The target is a protein from Aestuariivivens that contains a type IX secretion system (T9SS) type A sorting domain; the sequence used here may be just one domain of it. The binder is a nanobody of 114 residues.

Target sequence: MPVEEFILNKTLNIFPNPLRHGNDITVSFGSLITVKASLYSITGKKIFQVNIENQDRKVINLTNLVNGVYMLKIEKGEALVTRKIVIMK

Starting nanobody: QVQLVESGGGLVQAEGSLRLSCLVSGDSFNANFLGWYRQAPGKQREFVARIDDDGGTLYADSVRGRFTISKDNSKKTLYLQMGSLQPEDTAVYYCRLFDFPVYWGQGTQVTVSS

The site lies mainly on target strands bearing Tyr40, Met71, Lys73, Glu75, Leu80 and Thr82 to Lys84, along with the loop at Gly77 and Glu78 and the helical residue Glu5. Numbering is sequential along each chain and follows no antibody scheme.

All structures and changes in binding described here are computed, not measured. Each candidate is compared with the parent sequence, the best design up to that point.

## Candidate 1

What happens when the binder's CDR2 takes two mutations, aspartate 52 to serine and aspartate 53 to glutamate?

Prediction: The pair is predicted to be helpful and becomes part of the parent sequence. Position 52 has no stable target contact either way. Glu53, like Asp53, hydrogen-bonds to and rests against the target's Tyr40, which the binder's Phe33 now also touches. The longer side chain may let the loops settle better, but neither mutation can be credited alone.

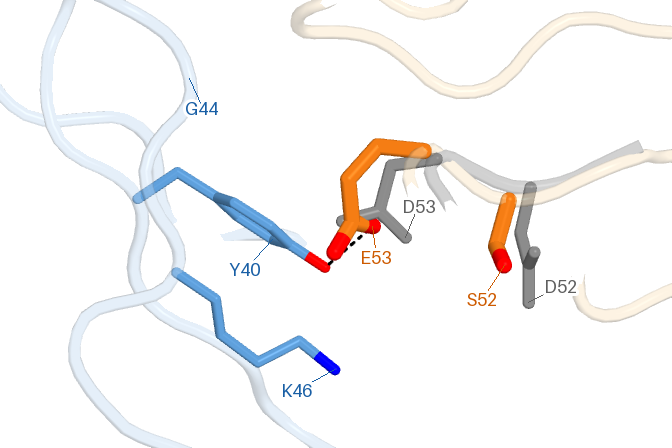
Aspartate 52 to serine and aspartate 53 to glutamate near the target's Tyr40, Gly44 and Lys46, with old side chains gray, new ones orange and target residues blue. The close-ups each come from a single predicted structure, whose polar contacts are dashed; only those that persist from model to model count as bonds in the text.

## Candidate 2

How does asparagine 32 to arginine, in CDR1, affect the binder?

Prediction: It is predicted to be harmless, with no gain, and is not kept. Asn32 hydrogen-bonds to the target's Lys73, while arginine finds no lasting partner. That bond appears dispensable.

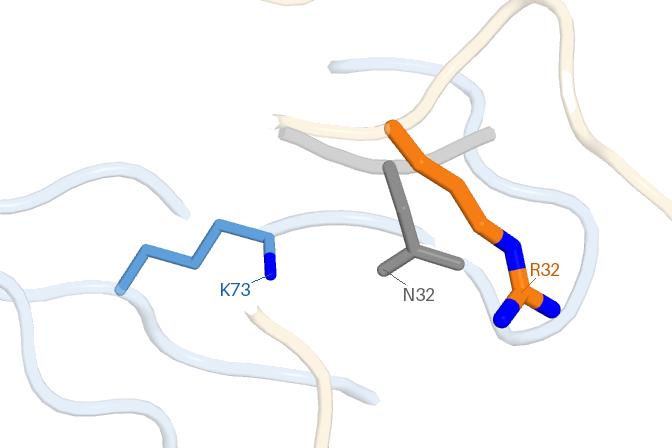
Asparagine 32 to arginine beside the target's Lys73.

## Candidate 3

What does adding a hydroxyl in CDR3, phenylalanine 98 to tyrosine, do?

Prediction: This mutation is predicted to be helpful, and it is carried forward. Both residues lie against the target's Leu80 and use their backbone to hydrogen-bond with Lys73 and Thr82. The unchanged contacts do not explain the gain.

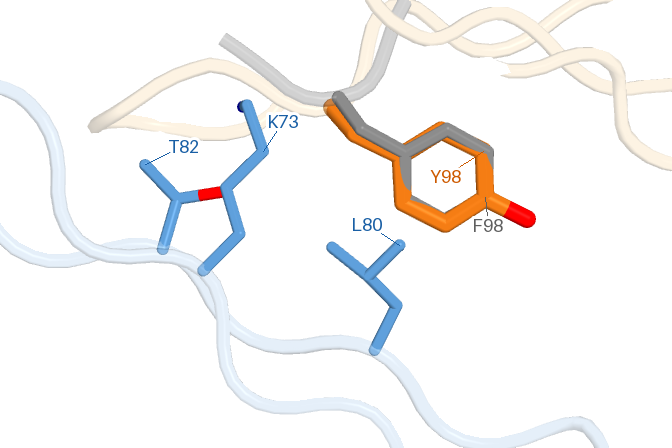
Phenylalanine 98 to tyrosine with the target's Lys73, Leu80 and Thr82.

## Candidate 4

What follows from aspartate 99 to alanine, next along CDR3?

Prediction: The change is predicted to be harmful, so Asp99 stays. Aspartate only grazes the target's Met71 and Thr82, and alanine grazes just Thr82. Such light contacts hardly account for the loss; aspartate may instead support the loop's shape or supply a useful charge.

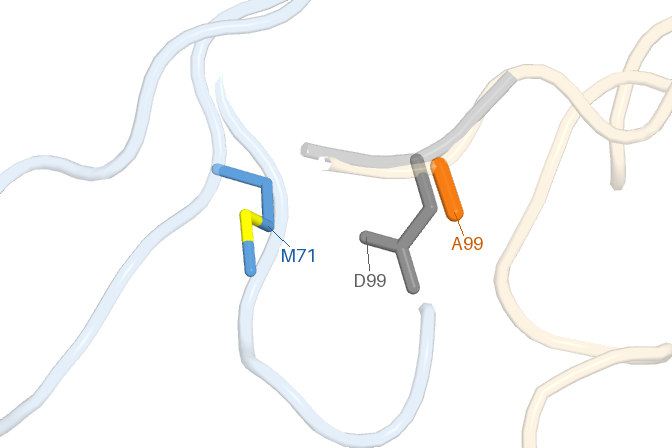
Aspartate 99 to alanine near the target's Met71.

## Candidate 5

How does the binder fare with phenylalanine 100 to asparagine in CDR3?

Prediction: A neutral result is predicted, and the parent sequence stands. Asparagine keeps phenylalanine's contact with the target's Thr82 and adds a hydrogen bond to its backbone, while the binder's Arg50 gains packing against Glu75. The aromatic ring seems unnecessary here.

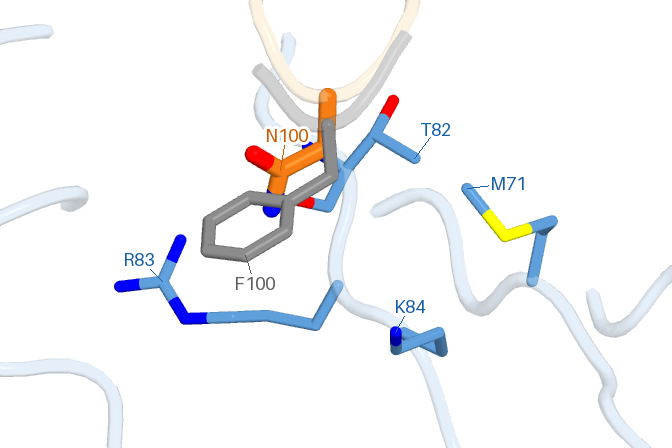
Phenylalanine 100 to asparagine with the target's Met71, Thr82, Arg83 and Lys84.

## Candidate 6

What if asparagine 32 to glutamine in CDR1 is combined with arginine 50 to serine in CDR2?

Prediction: Together they are predicted to be very harmful and are dropped. The binder can no longer be placed reliably on the target. In this parent sequence Asn32 has no stable contact, whereas Arg50 forms a salt bridge with the target's Glu75, hydrogen-bonds to the backbone of Gly77 and Glu78, and lies against Leu80. Losing that network is the likelier cause, though the pair does not isolate it.

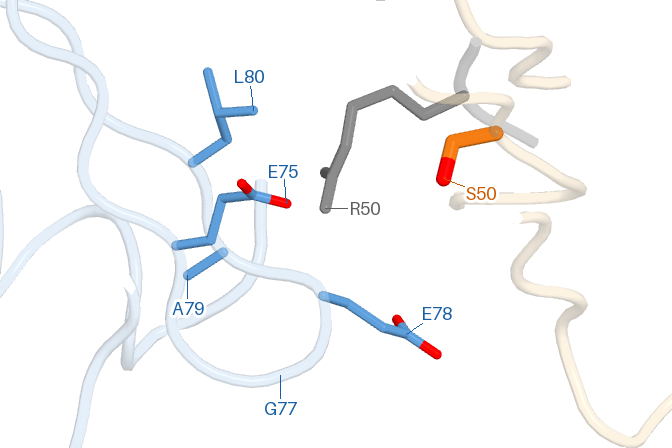
Arginine 50 to serine with the target's Glu75, Gly77, Glu78, Ala79 and Leu80.

## Candidate 7

Does serine 28 to alanine, in CDR1, make a difference?

Prediction: It is predicted to be harmless but no improvement, so Ser28 remains. Neither side chain holds a contact with the target.

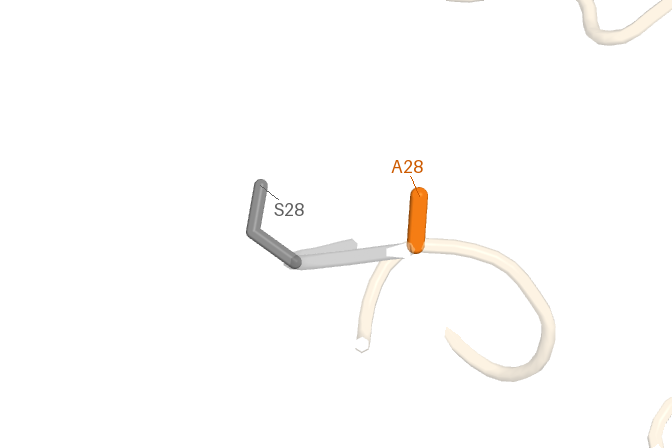
Serine 28 to alanine, with no target residue near enough to draw.

## Candidate 8

What comes of arginine 96 to glycine together with tyrosine 98 back to phenylalanine, both in CDR3?

Prediction: The combination is predicted to be severely harmful and is discarded. No dependable binding arrangement emerges. Arg96 forms a salt bridge with the target's Glu5 and a hydrogen bond to the backbone of Leu80, and glycine has no side chain to offer either. Earlier designs dock with Phe98, so suspicion falls mainly on the lost arginine, although it is not tested alone.

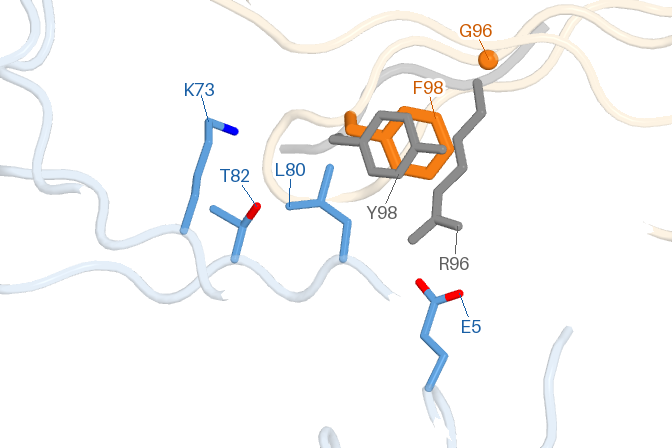
Arginine 96 to glycine and tyrosine 98 to phenylalanine with the target's Glu5, Lys73, Leu80 and Thr82.

## Candidate 9

What is the effect of a larger ring, phenylalanine 100 to tryptophan?

Prediction: The effect is predicted to be neutral, and the mutation is not adopted. Tryptophan extends the contact from the target's Thr82 to Arg83 and Lys84, but covering more surface apparently adds little here.

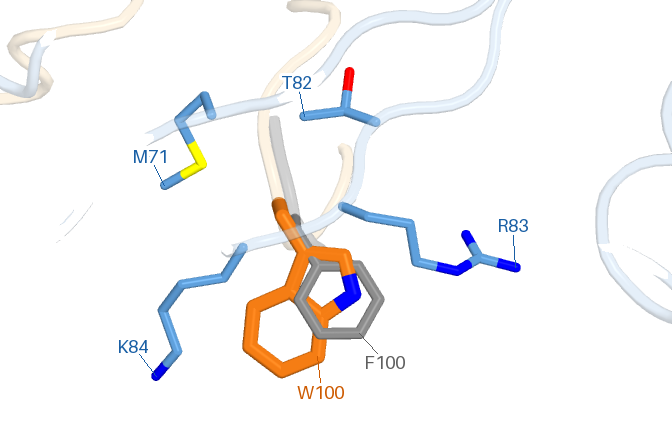
Phenylalanine 100 to tryptophan with the target's Met71, Thr82, Arg83 and Lys84.

## Candidate 10

How does removing a side chain, asparagine 32 to glycine, turn out?

Prediction: This is predicted to be harmless, and the parent sequence is unchanged. Neither residue has a stable target contact in this comparison. The binder's Glu53 picks up a salt bridge with the target's Lys46, without a net benefit.

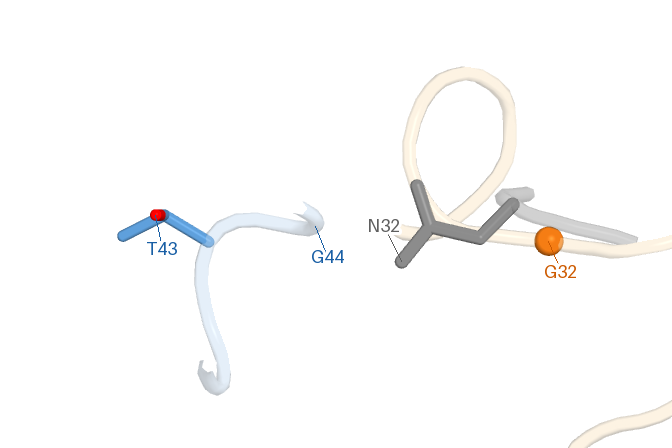
Asparagine 32 to glycine near the target's Thr43 and Gly44.

## Candidate 11

What happens with phenylalanine 33 to leucine in CDR1 plus arginine 50 to tyrosine in CDR2?

Prediction: The pair is predicted to be highly harmful and is rejected. The binder's position becomes uncertain. Phe33 nestles against the target's Tyr40, Lys73 and Leu80, a space leucine may fill less well, and tyrosine lacks the charge that pairs Arg50 with Glu75. Either mutation, or both, could be responsible.

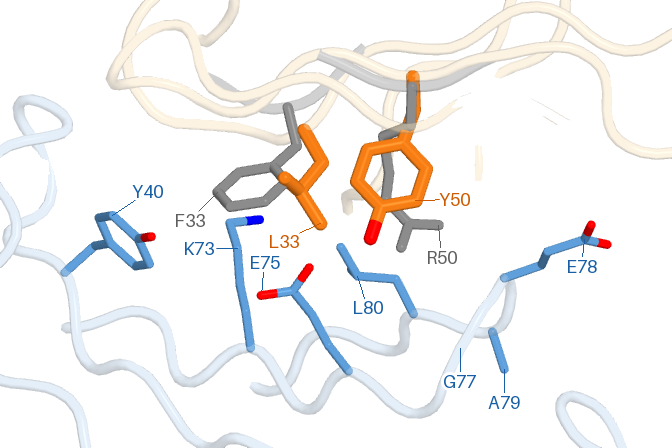
Phenylalanine 33 to leucine and arginine 50 to tyrosine, overlaid on the parent's pose, with the target's Tyr40, Lys73, Glu75, Gly77, Glu78, Ala79 and Leu80.

## Candidate 12

How does arginine 50 to lysine, which keeps the positive charge, compare?

Prediction: It is predicted to be very harmful, so Arg50 stays. This mutation alone leaves the binder without a reliable placement. Arginine's broad guanidinium group can donate hydrogen bonds in several directions, probably letting it engage the target's Glu75 and the backbone of Gly77 and Glu78 at once. Lysine's single amino group seems unable to do the same.

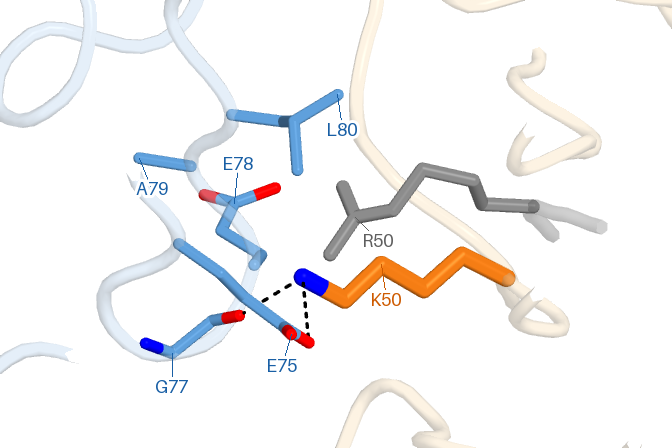
Arginine 50 to lysine with the target's Glu75, Gly77, Glu78, Ala79 and Leu80.

## Candidate 13

What does phenylalanine 100 to aspartate bring?

Prediction: The mutation is predicted to be helpful and joins the parent sequence. Aspartate keeps the contact with the target's Thr82, adds one with Arg83 and hydrogen-bonds to the backbone of Lys84. Asparagine also makes a backbone bond and tryptophan also reaches these residues, both without gain. Negative charge beside two basic residues is therefore a plausible advantage, though no salt bridge is seen.

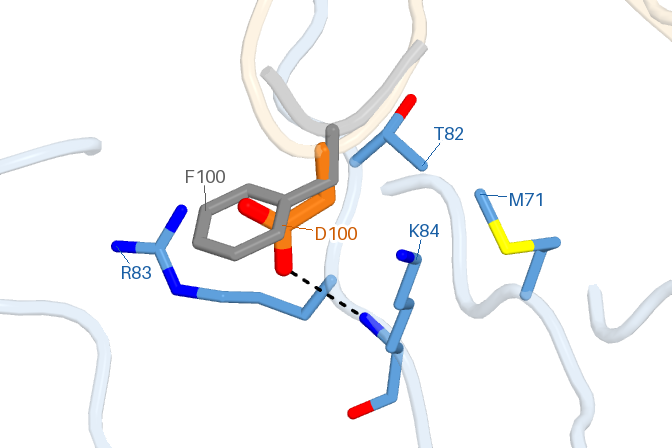
Phenylalanine 100 to aspartate with the target's Met71, Thr82, Arg83 and Lys84.

## Candidate 14

What about serine 28 to asparagine?

Prediction: Predicted binding is essentially unchanged, and the mutation is left out. Like serine and alanine, asparagine makes no lasting contact with the target.

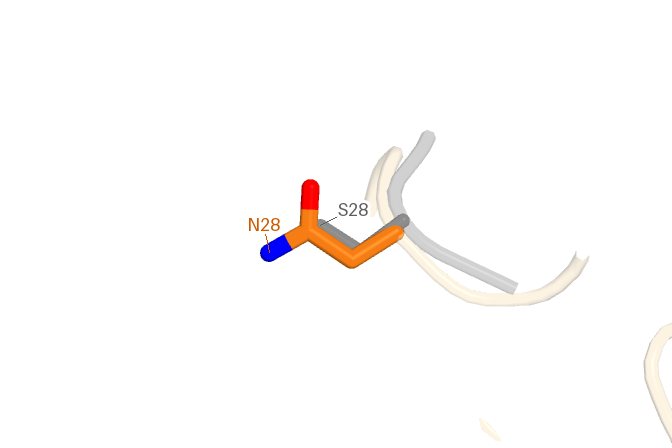
Serine 28 to asparagine, with no target residue within drawing range.

## Candidate 15

With the binder's Asp100 now next door, how does aspartate 99 to alanine fare?

Prediction: Again it is predicted to be harmful and is not kept. The faint contact with the target's Met71 disappears, as does the bond from the binder's Asn32 to Lys73, present in this parent sequence. That bond seemed dispensable earlier, so the cause remains unclear.

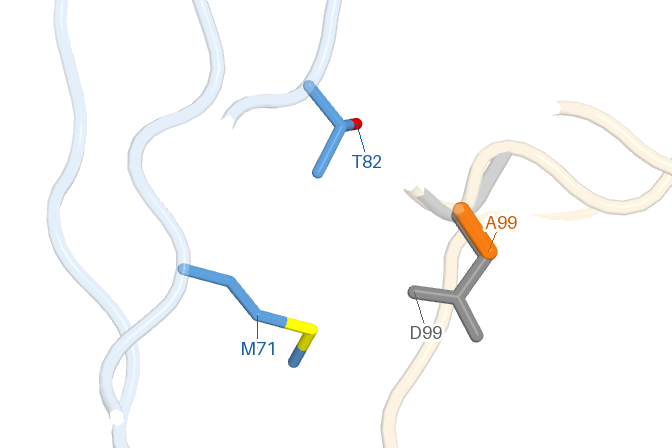
Aspartate 99 to alanine with the target's Met71 and Thr82.

## Candidate 16

What results from phenylalanine 33 to leucine with aspartate 99 to asparagine?

Prediction: These mutations are predicted to be severely harmful and are set aside. No trustworthy complex is obtained. Leucine removes the ring that meets the target's Tyr40, Lys73 and Leu80, and asparagine removes the charge near Met71 and Thr82. Both candidates with Leu33 lose their placement, which suggests the ring matters, but each carries a second mutation.

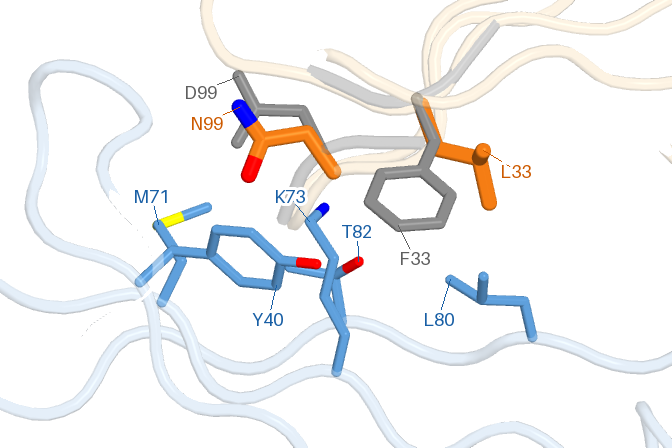
Phenylalanine 33 to leucine and aspartate 99 to asparagine, overlaid on the parent's pose, with the target's Tyr40, Met71, Lys73, Leu80 and Thr82.

## Candidate 17

How does phenylalanine 33 to tryptophan work alongside aspartate 99 to alanine?

Prediction: The pair is predicted to be harmful, and the parent sequence is retained. Trp33 hydrogen-bonds to the target's Tyr40 and presses against Lys73, Glu75 and Leu80, while Ala99 brushes Met71 and Thr82. The binder's Arg50 gains packing against Glu78, and its Asn32 loses the bond to Lys73. Ala99 is unfavorable by itself, so tryptophan's own effect is unresolved.

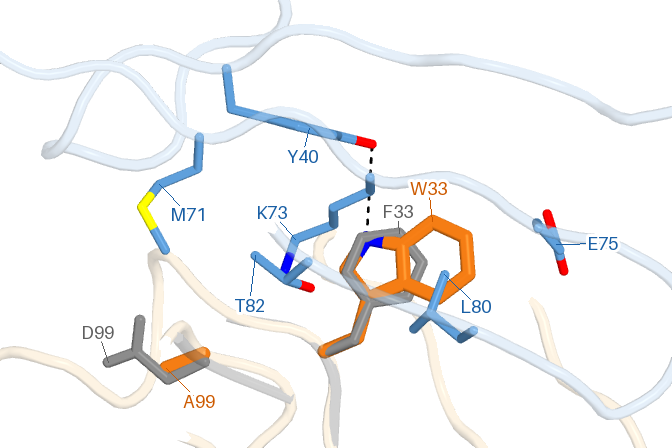
Phenylalanine 33 to tryptophan and aspartate 99 to alanine with the target's Tyr40, Met71, Lys73, Glu75, Leu80 and Thr82.

## The resulting design

The best design is candidate 13, carrying Ser52, Glu53, Tyr98 and Asp100. It is predicted to bind far better than the starting nanobody, with a confidently modelled interface.

Final sequence: QVQLVESGGGLVQAEGSLRLSCLVSGDSFNANFLGWYRQAPGKQREFVARISEDGGTLYADSVRGRFTISKDNSKKTLYLQMGSLQPEDTAVYYCRLYDDPVYWGQGTQVTVSS

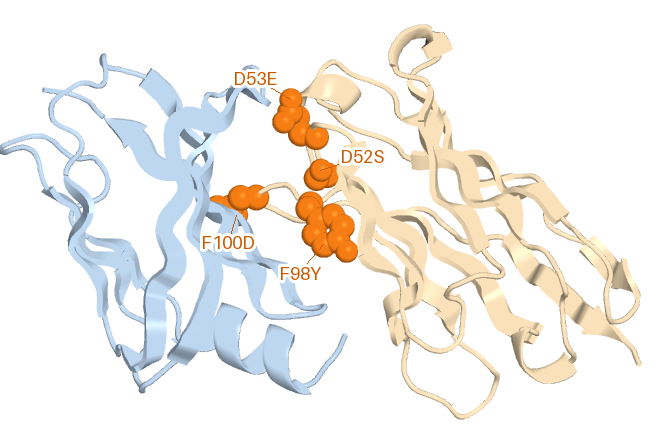
The whole final complex, with the target pale blue, the binder pale orange and side chains that differ from the start as orange spheres.

## What this target wants

The predictions favor arginine at binder position 50, gripping the target's Glu75 and the backbone of Gly77 and Glu78; even lysine is a poor substitute. They also favor keeping Arg96 opposite the target's Glu5 and an aromatic ring at 33 against Tyr40, Lys73 and Leu80, though that evidence comes from paired mutations. The binder's framework Phe47 rests on the target's Glu78 but is untested.

In CDR3, the predictions prefer tyrosine at 98 over the target's Leu80, aspartate at 99, and aspartate at 100 beside the target's Arg83 and Lys84. The binder's Ser52 and Glu53 are favored as a pair, although neither is among the final model's main contacts. Positions 28 and 32 tolerate the single mutations tried. The changes to avoid are replacing either arginine, putting leucine at 33 and trimming Asp99 to alanine.